User: The target is a tetratricopeptide repeat-containing protein from Imperialibacter.

Target sequence: MRNSVKRTLVAGVMSLSLIGMTNLVWAAGPKEKNESRAVQKAREMVEESAYHDWKTLAKAAERCIVIDKNLKEAYDWLSMSIDLNEAVYNLTVLGDYYLKNDLPVKAMNTYLKALGKGRSEIEDFDGRELESKVWVVRNIIYP

Starting nanobody: QWQLVESGGGLVQAGGSLRLSCTASGFTFSNYNLGWYRQTAGNEREWVAFITRRGFTRYADSVKGRFTISRDNAKNTVYLQMNSLKPEDTAVYYCATFSGNPGSDYNYWGQGTPVTVSS

Backbone model:
Amino acid sequence: MRNSVKRTLVAGVMSLSLIGMTNLVWAAGPKEKNESRAVQKAREMVEESAYHDWKTLAKAAERCIVIDKNLKEAYDWLSMSIDLNEAVYNLTVLGDYYLKNDLPVKAMNTYLKALGKGRSEIEDFDGRELESKVWVVRNIIYP
Amino acid sequence: QWQLVESGGGLVQAGGSLRLSCTASGFTFSNYNLGWYRQTAGNEREWVAFITRRGFTRYADSVKGRFTISRDNAKNTVYLQMNSLKPEDTAVYYCATFSGNPGSDYNYWGQGTPVTVSS
Repeated sequence: MRNSVKRTLVAGVMSLSLIGMTNLVWAAGPKEKNESRAVQKAREMVEESAYHDWKTLAKAAERCIVIDKNLKEAYDWLSMSIDLNEAVYNLTVLGDYYLKNDLPVKAMNTYLKALGKGRSEIEDFDGRELESKVWVVRNIIYP
Repeated sequence: QWQLVESGGGLVQAGGSLRLSCTASGFTFSNYNLGWYRQTAGNEREWVAFITRRGFTRYADSVKGRFTISRDNAKNTVYLQMNSLKPEDTAVYYCATFSGNPGSDYNYWGQGTPVTVSS
């Protein structure tokens, strides 16, 4: 059985942002000895992705955010994803990130930005998921 | 008018180092992702390194550990520090940026700076 050779190394720790850390997206936090398989798979997705593959970066971040693990590294992947191509999908994941971090006002503003972008840029945009997310967060802010 | 100008190329012996620079004008440099690419005669351009507007970097496998991309937004300049150069690194090096807007297929390219690594 093949194990993933340690992947390598994480940003957020100051030293790792400096040296050509090729297989580690430099933004990742310290590696956890007993990381969940979901986090390990997300990191493998990032390491194997093409340099401009913003969608895979966002999907990897989302996997971590859904299980509320590895949020510092997930935020770095998500930030790179948005830097490469700001899209409805990765903005939605950023809203989810803010909500997981108990920042509902930021989450709401981010969801609204995603909704506006979809409505203005995508023909036949289906905003129902985002509208539901906005409604949920609004009720958190104004119960 | 958007403009990218590469410099710093030249002839160097294997094992040596070069630092390439790419200076931009005509746009808000800090809002754009920058990359270095290289091309040999008769081949497609090959991606070398990429730095996002917020400073996240990625490298092609062939240059990891030897090359470092960086940016100085105050000088509108992106750099490629190339160490431990090999004859295989011989190419014309280009810098490039994207507009950053969704749906844009628009890249700006510089004129290129030639690098020759002798064995």

Advisor: All structures and outcomes here come from predictions, not measurements.

User: Is the binder's R53G plus T57V a gain-of-affinity change?

Advisor: No, predicted affinity falls. Binder Arg53 forms a salt bridge with target Asp83, while binder Thr57 has no consistent contact. The mutant cannot be placed reliably on the target, and neither mutation can be blamed alone.

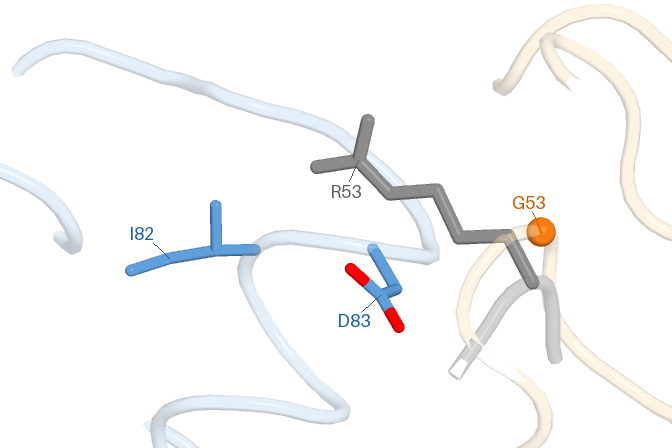
R53G near target Ile82 and Asp83, with the old side chain gray, the new residue orange and the target blue. In every panel, a dashed line is a polar contact in that particular model; only those that persist from model to model count as bonds in the text.

User: What happens to binding in the R53K mutant?

Advisor: It is predicted to go up, so Lys53 joins the parent sequence, the best design so far. Lysine still rests against target Asp83, without the salt bridge, and the binder shifts so that its Thr52 meets target Met80. That packing may outweigh the lost charge pair.

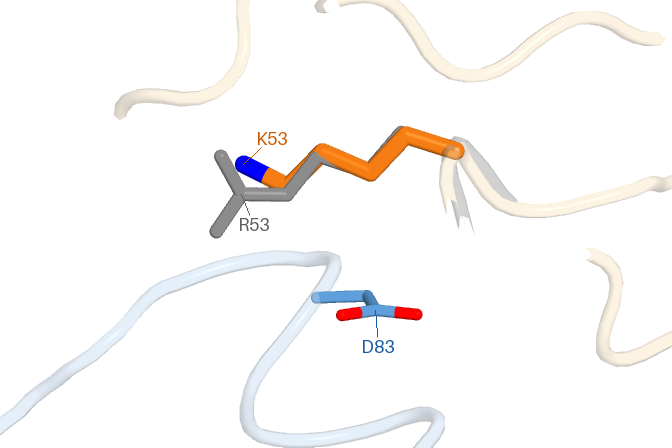
R53K beside target Asp83, with the old binder laid onto the new pose.

User: Where does P102G stand relative to the parent sequence?

Advisor: About level in predicted binding, so it is not kept. In CDR3, proline's packing against target Asn85 gives way to a faint contact with target Trp54. A new backbone hydrogen bond from binder Arg54 to target Asp83 may compensate.

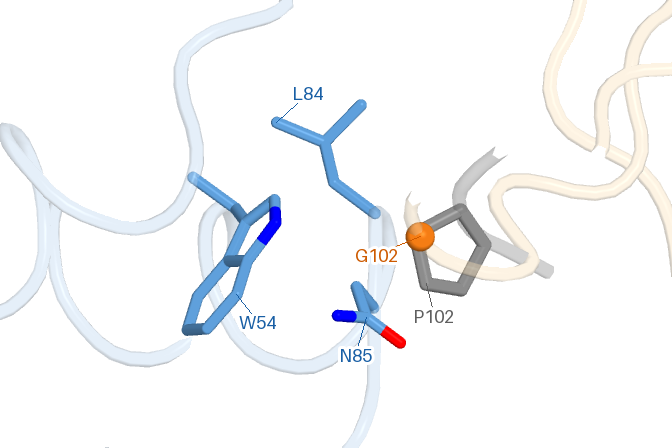
P102G with target Trp54, Leu84 and Asn85.

User: How would you characterise the impact of R54G on the bound state?

Advisor: Its modelled stability is essentially unaltered, and binder Arg54 stays. Arginine hydrogen-bonds to the target's Ser79 backbone and forms a salt bridge with its Asp83. Glycine loses both, and binder Thr52 leaves target Met80, but glycine's backbone bonds to Asp83, perhaps offsetting the losses.

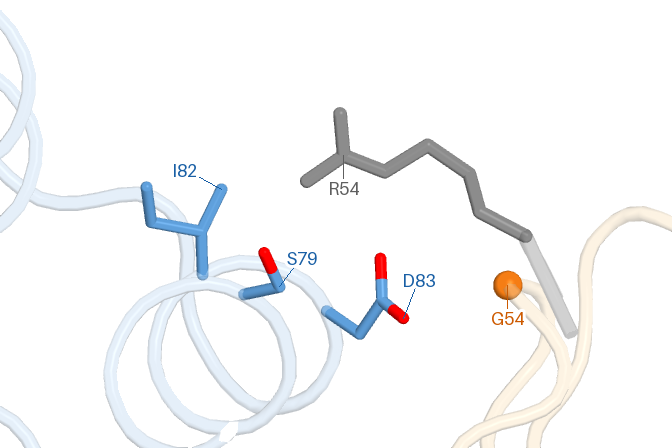
R54G with target Ser79, Ile82 and Asp83.

User: Is S99T likely to hurt the interaction?

Advisor: No, the predicted interaction stays about the same. Neither side chain consistently reaches the target, although binder Arg54 gains a backbone hydrogen bond to target Asp83. The parent sequence keeps Ser99.

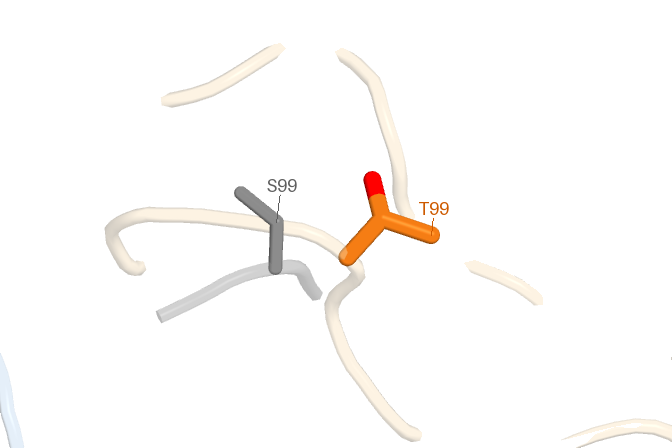
S99T, with no target residue close enough to draw.

User: Is R54Q a gain-of-affinity mutation?

Advisor: No, it sharply reduces predicted affinity. Glutamine lies against target Asp83 without arginine's salt bridge or bond to target Ser79, and binder Tyr37 loses its packing against target Tyr51. Since glycine is tolerated, lost charge alone cannot explain this; glutamine may suffer from lacking glycine's replacement backbone bond.

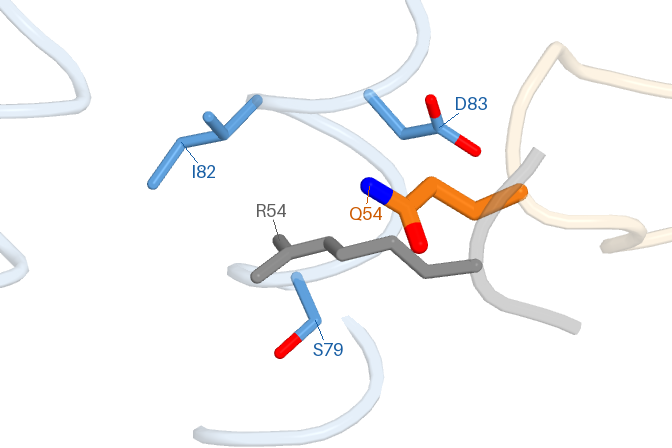
R54Q with target Ser79, Ile82 and Asp83.

User: What happens to binding with T52S?

Advisor: It is predicted to drop steeply. Binder Thr52 hydrogen-bonds to target Asp83 and sits against both it and target Met80, whereas the mutant has no reliable bound arrangement. Serine retains the hydroxyl, so threonine's methyl group probably supplies packing or orients that bond.

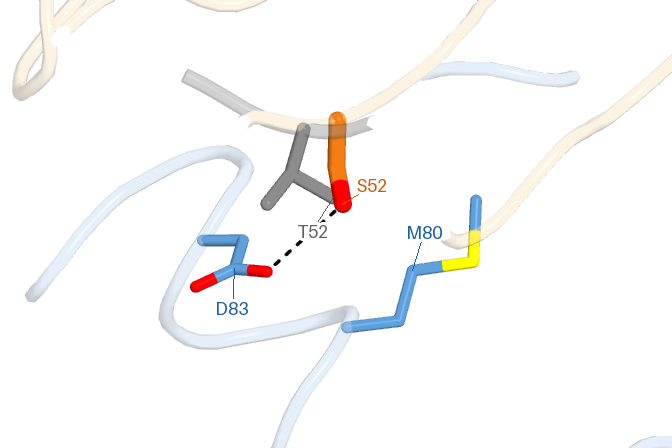
T52S with target Met80 and Asp83.

User: Where does K53R with P102V stand against the parent sequence?

Advisor: Behind it in predicted binding. Binder Arg53 regains the salt bridge to target Asp83, while Val102 loses proline's contact with target Asn85. The effects are not separated, but the result fits the earlier preference for lysine.

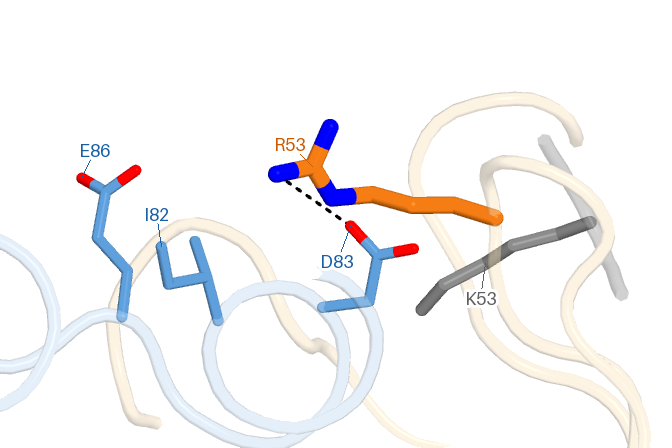
K53R with target Ile82, Asp83 and Glu86.

User: How do F56Y and G103Y together affect the bound state?

Advisor: The modelled complex is stabilised, and both enter the parent sequence. Binder Tyr56 covers target Asp76, Ser79 and Met80 as phenylalanine does, and position 103 still makes no lasting contact. As the binder shifts, its Gly100 gains a backbone-to-backbone hydrogen bond with target Leu84, while its Thr52 leaves Met80. The new bond may help, but neither mutation can take sole credit.

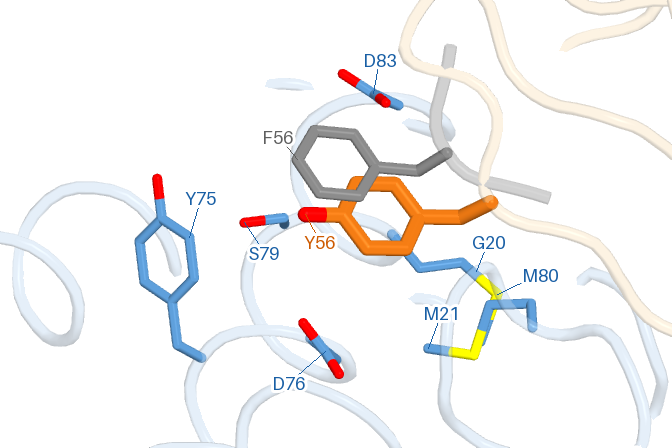
F56Y with nearby target residues, including Asp76, Ser79 and Met80.

User: Could you tell me whether R58K with Y59M is likely to hurt?

Advisor: Yes, it is expected to hurt badly. Binder Arg58 hydrogen-bonds to the target backbone at Val46, Ser49, Ala50 and Tyr51; lysine keeps only the Ser49 bond of these. Met59 loses tyrosine's marginal contact with target Val13, and binder Tyr37 loses its hydrogen bond to Tyr51. The broken arginine network is a plausible cause, though this pair does not isolate it.

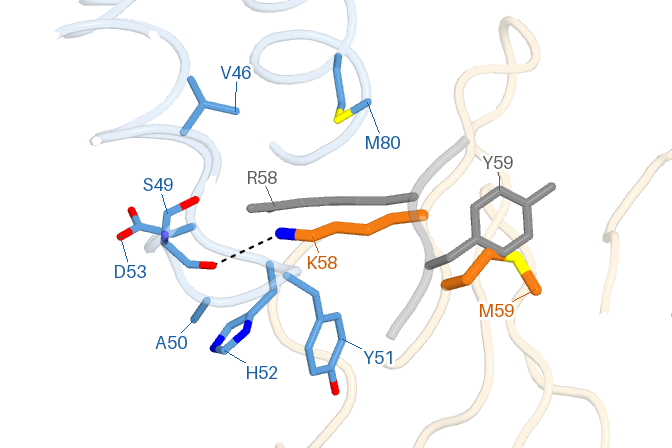
R58K and Y59M with target residues including Val46, Ser49, Ala50 and Tyr51.

User: Does T57V with P102W gain affinity?

Advisor: No, computed affinity decreases. Binder position 57 remains peripheral, while tryptophan only grazes target Leu84 in place of proline's current packing against target His52. Binder Phe98 and Gly100 both lose their contacts with Leu84. The bulky ring may displace CDR3, but T57V could also contribute.

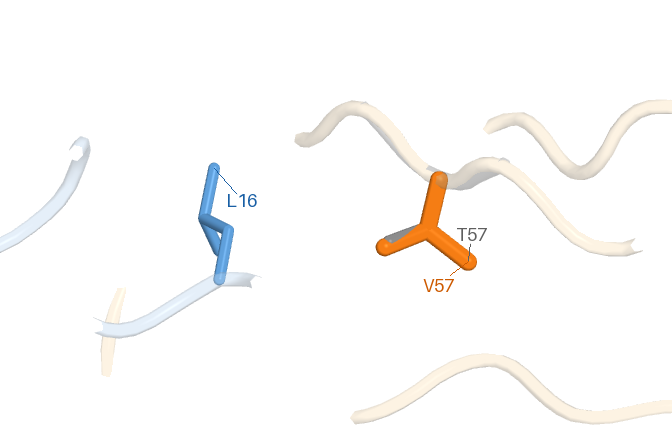
T57V near target Leu16, with the old binder laid onto the new pose.

User: What happens to binding with P102G in the current parent sequence?

Advisor: It is predicted to go down. Glycine gains a backbone hydrogen bond with target Leu84 but gives up proline's contact with target His52. The same mutation is neutral in the earlier background, suggesting that proline's value depends on how the loop sits.

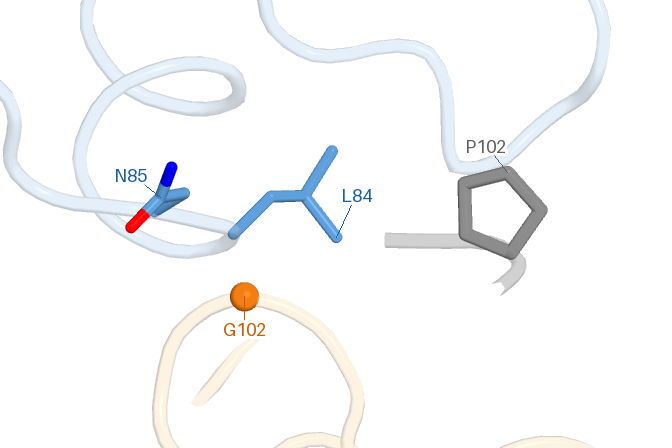
P102G near target Leu84 and Asn85, with the old binder laid onto the new pose.

User: Where does G100V stand relative to the parent sequence?

Advisor: Behind it, by prediction. Valine contacts target His52, Trp54, Leu84 and Asn85, and binder Tyr56 gains a hydrogen bond to target Ser79. However, glycine's backbone bond with Leu84 disappears. That close backbone approach may be worth more than the added packing.

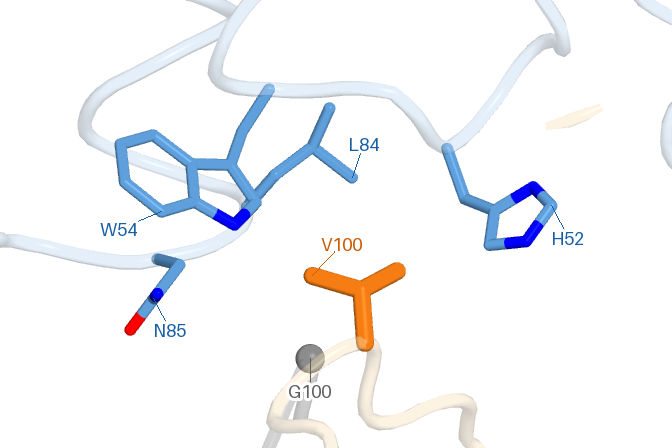
G100V with target His52, Trp54, Leu84 and Asn85.

User: How would you characterise the impact of R58K alone?

Advisor: The modelled bound state is strongly destabilised. Lysine merely brushes target Val46, Ser49, Ala50 and Tyr51, where arginine makes hydrogen bonds. Both are positive, so this site appears to need arginine's flat guanidinium group, which can reach several backbone carbonyls at once.

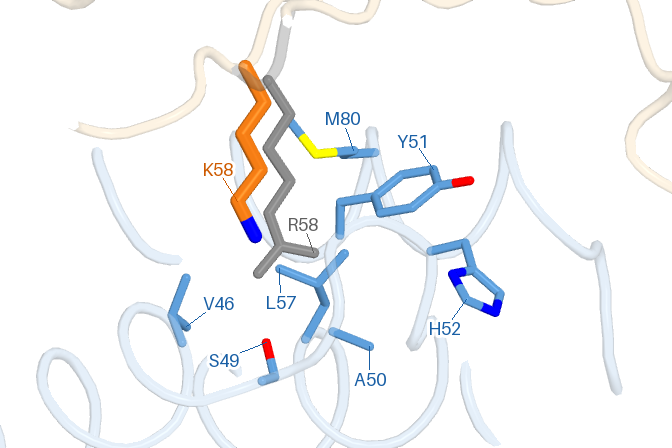
R58K with target residues including Val46, Ser49, Ala50, Tyr51 and Met80.

User: Is F50P likely to hurt the interaction?

Advisor: Yes, the predicted damage is large. Binder Phe50 spans target Tyr51, Met80 and Leu84, while proline reaches only Tyr51, although binder Thr52 regains Met80. Proline probably underfills this hydrophobic patch and may distort the binder's strand.

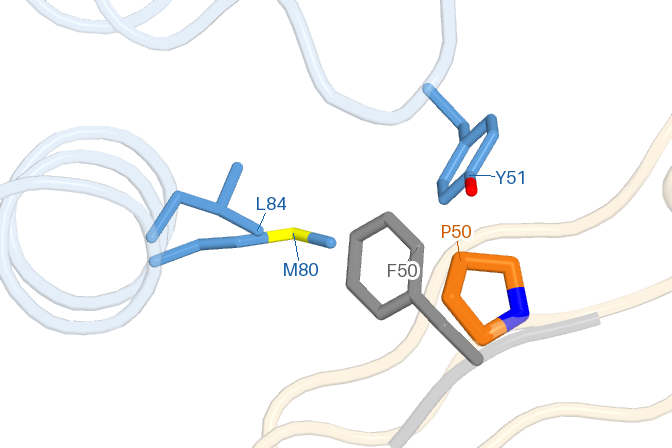
F50P with target Tyr51, Met80 and Leu84.

User: Is F98I a gain-of-affinity mutation?

Advisor: Yes, predicted affinity improves, and Ile98 joins the parent sequence. The pose adjusts, exchanging phenylalanine's contact with target Leu84 for isoleucine's with target Tyr51. The smaller, branched side chain may fit better among the binder's aromatic residues around that tyrosine.

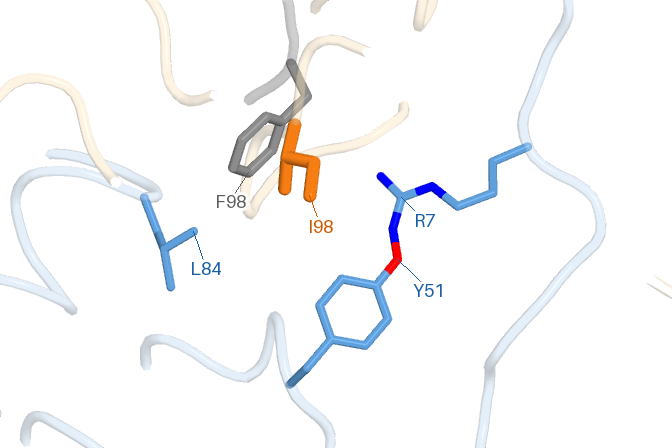
F98I with target Arg7, Tyr51 and Leu84.

User: What happens to binding in the D105G mutant?

Advisor: It is expected to stay put, so the mutation is not kept. Neither residue engages the target consistently, and a new contact between binder Asn101 and target Asn85 brings no clear benefit.

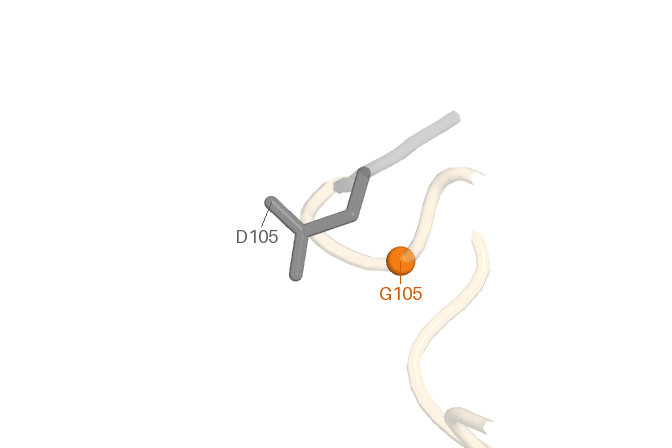
D105G, with no target residue close enough to draw.

User: Where does Y56V stand against the parent sequence?

Advisor: Far behind in predicted binding. Tyrosine lies across target Asp76, Ser79 and Met80, but valine reaches only Met80. Binder Thr52 regains Met80, while binder Arg54 loses its bond to Ser79. This helical surface seems to need a broad ring.

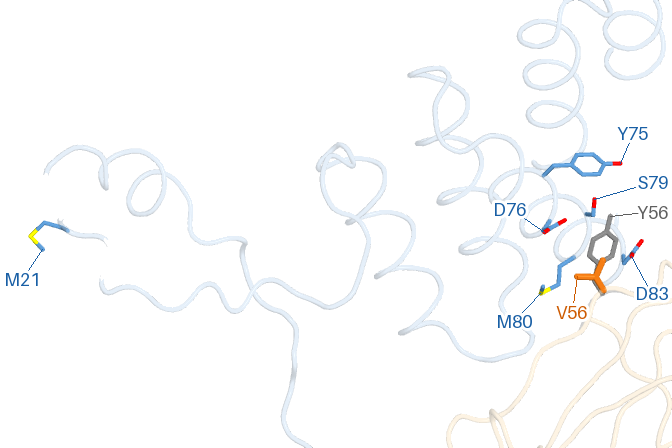
Y56V with target residues including Asp76, Ser79 and Met80.

User: Which design is best overall?

Advisor: The one carrying R53K, F56Y, F98I and G103Y. It has a confidently modelled interface and is predicted to bind far better than the start.

Final sequence: QWQLVESGGGLVQAGGSLRLSCTASGFTFSNYNLGWYRQTAGNEREWVAFITKRGYTRYADSVKGRFTISRDNAKNTVYLQMNSLKPEDTAVYYCATISGNPYSDYNYWGQGTPVTVSS

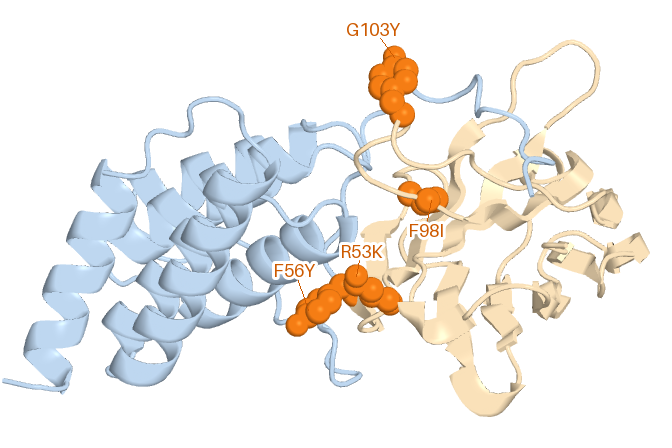
The final complex, with the target pale blue, the binder pale orange and the changed side chains as orange spheres.

User: What does this target want from a binder?

Advisor: The predictions favor an interface led by CDR2. Binder Arg58 bonds to the backbone around target Tyr51, whose side chain is surrounded by binder Tyr37, Trp47, Phe50 and Ile98. An aromatic ring at binder position 56 covers target Asp76, Ser79 and Met80. Target Asp83 is held by binder Asn33, Thr52, Lys53 and Arg54, with lysine preferred over arginine at 53 and glycine tolerated at 54. In CDR3, the predictions favor keeping Pro102, and Gly100 for its backbone bond to target Leu84.

They argue against valine at binder positions 56 and 100, proline at 50 and glutamine at 54. Even the conservative-looking T52S and R58K carry large predicted costs: preserving a hydroxyl or a charge seems insufficient without the shape that positions it.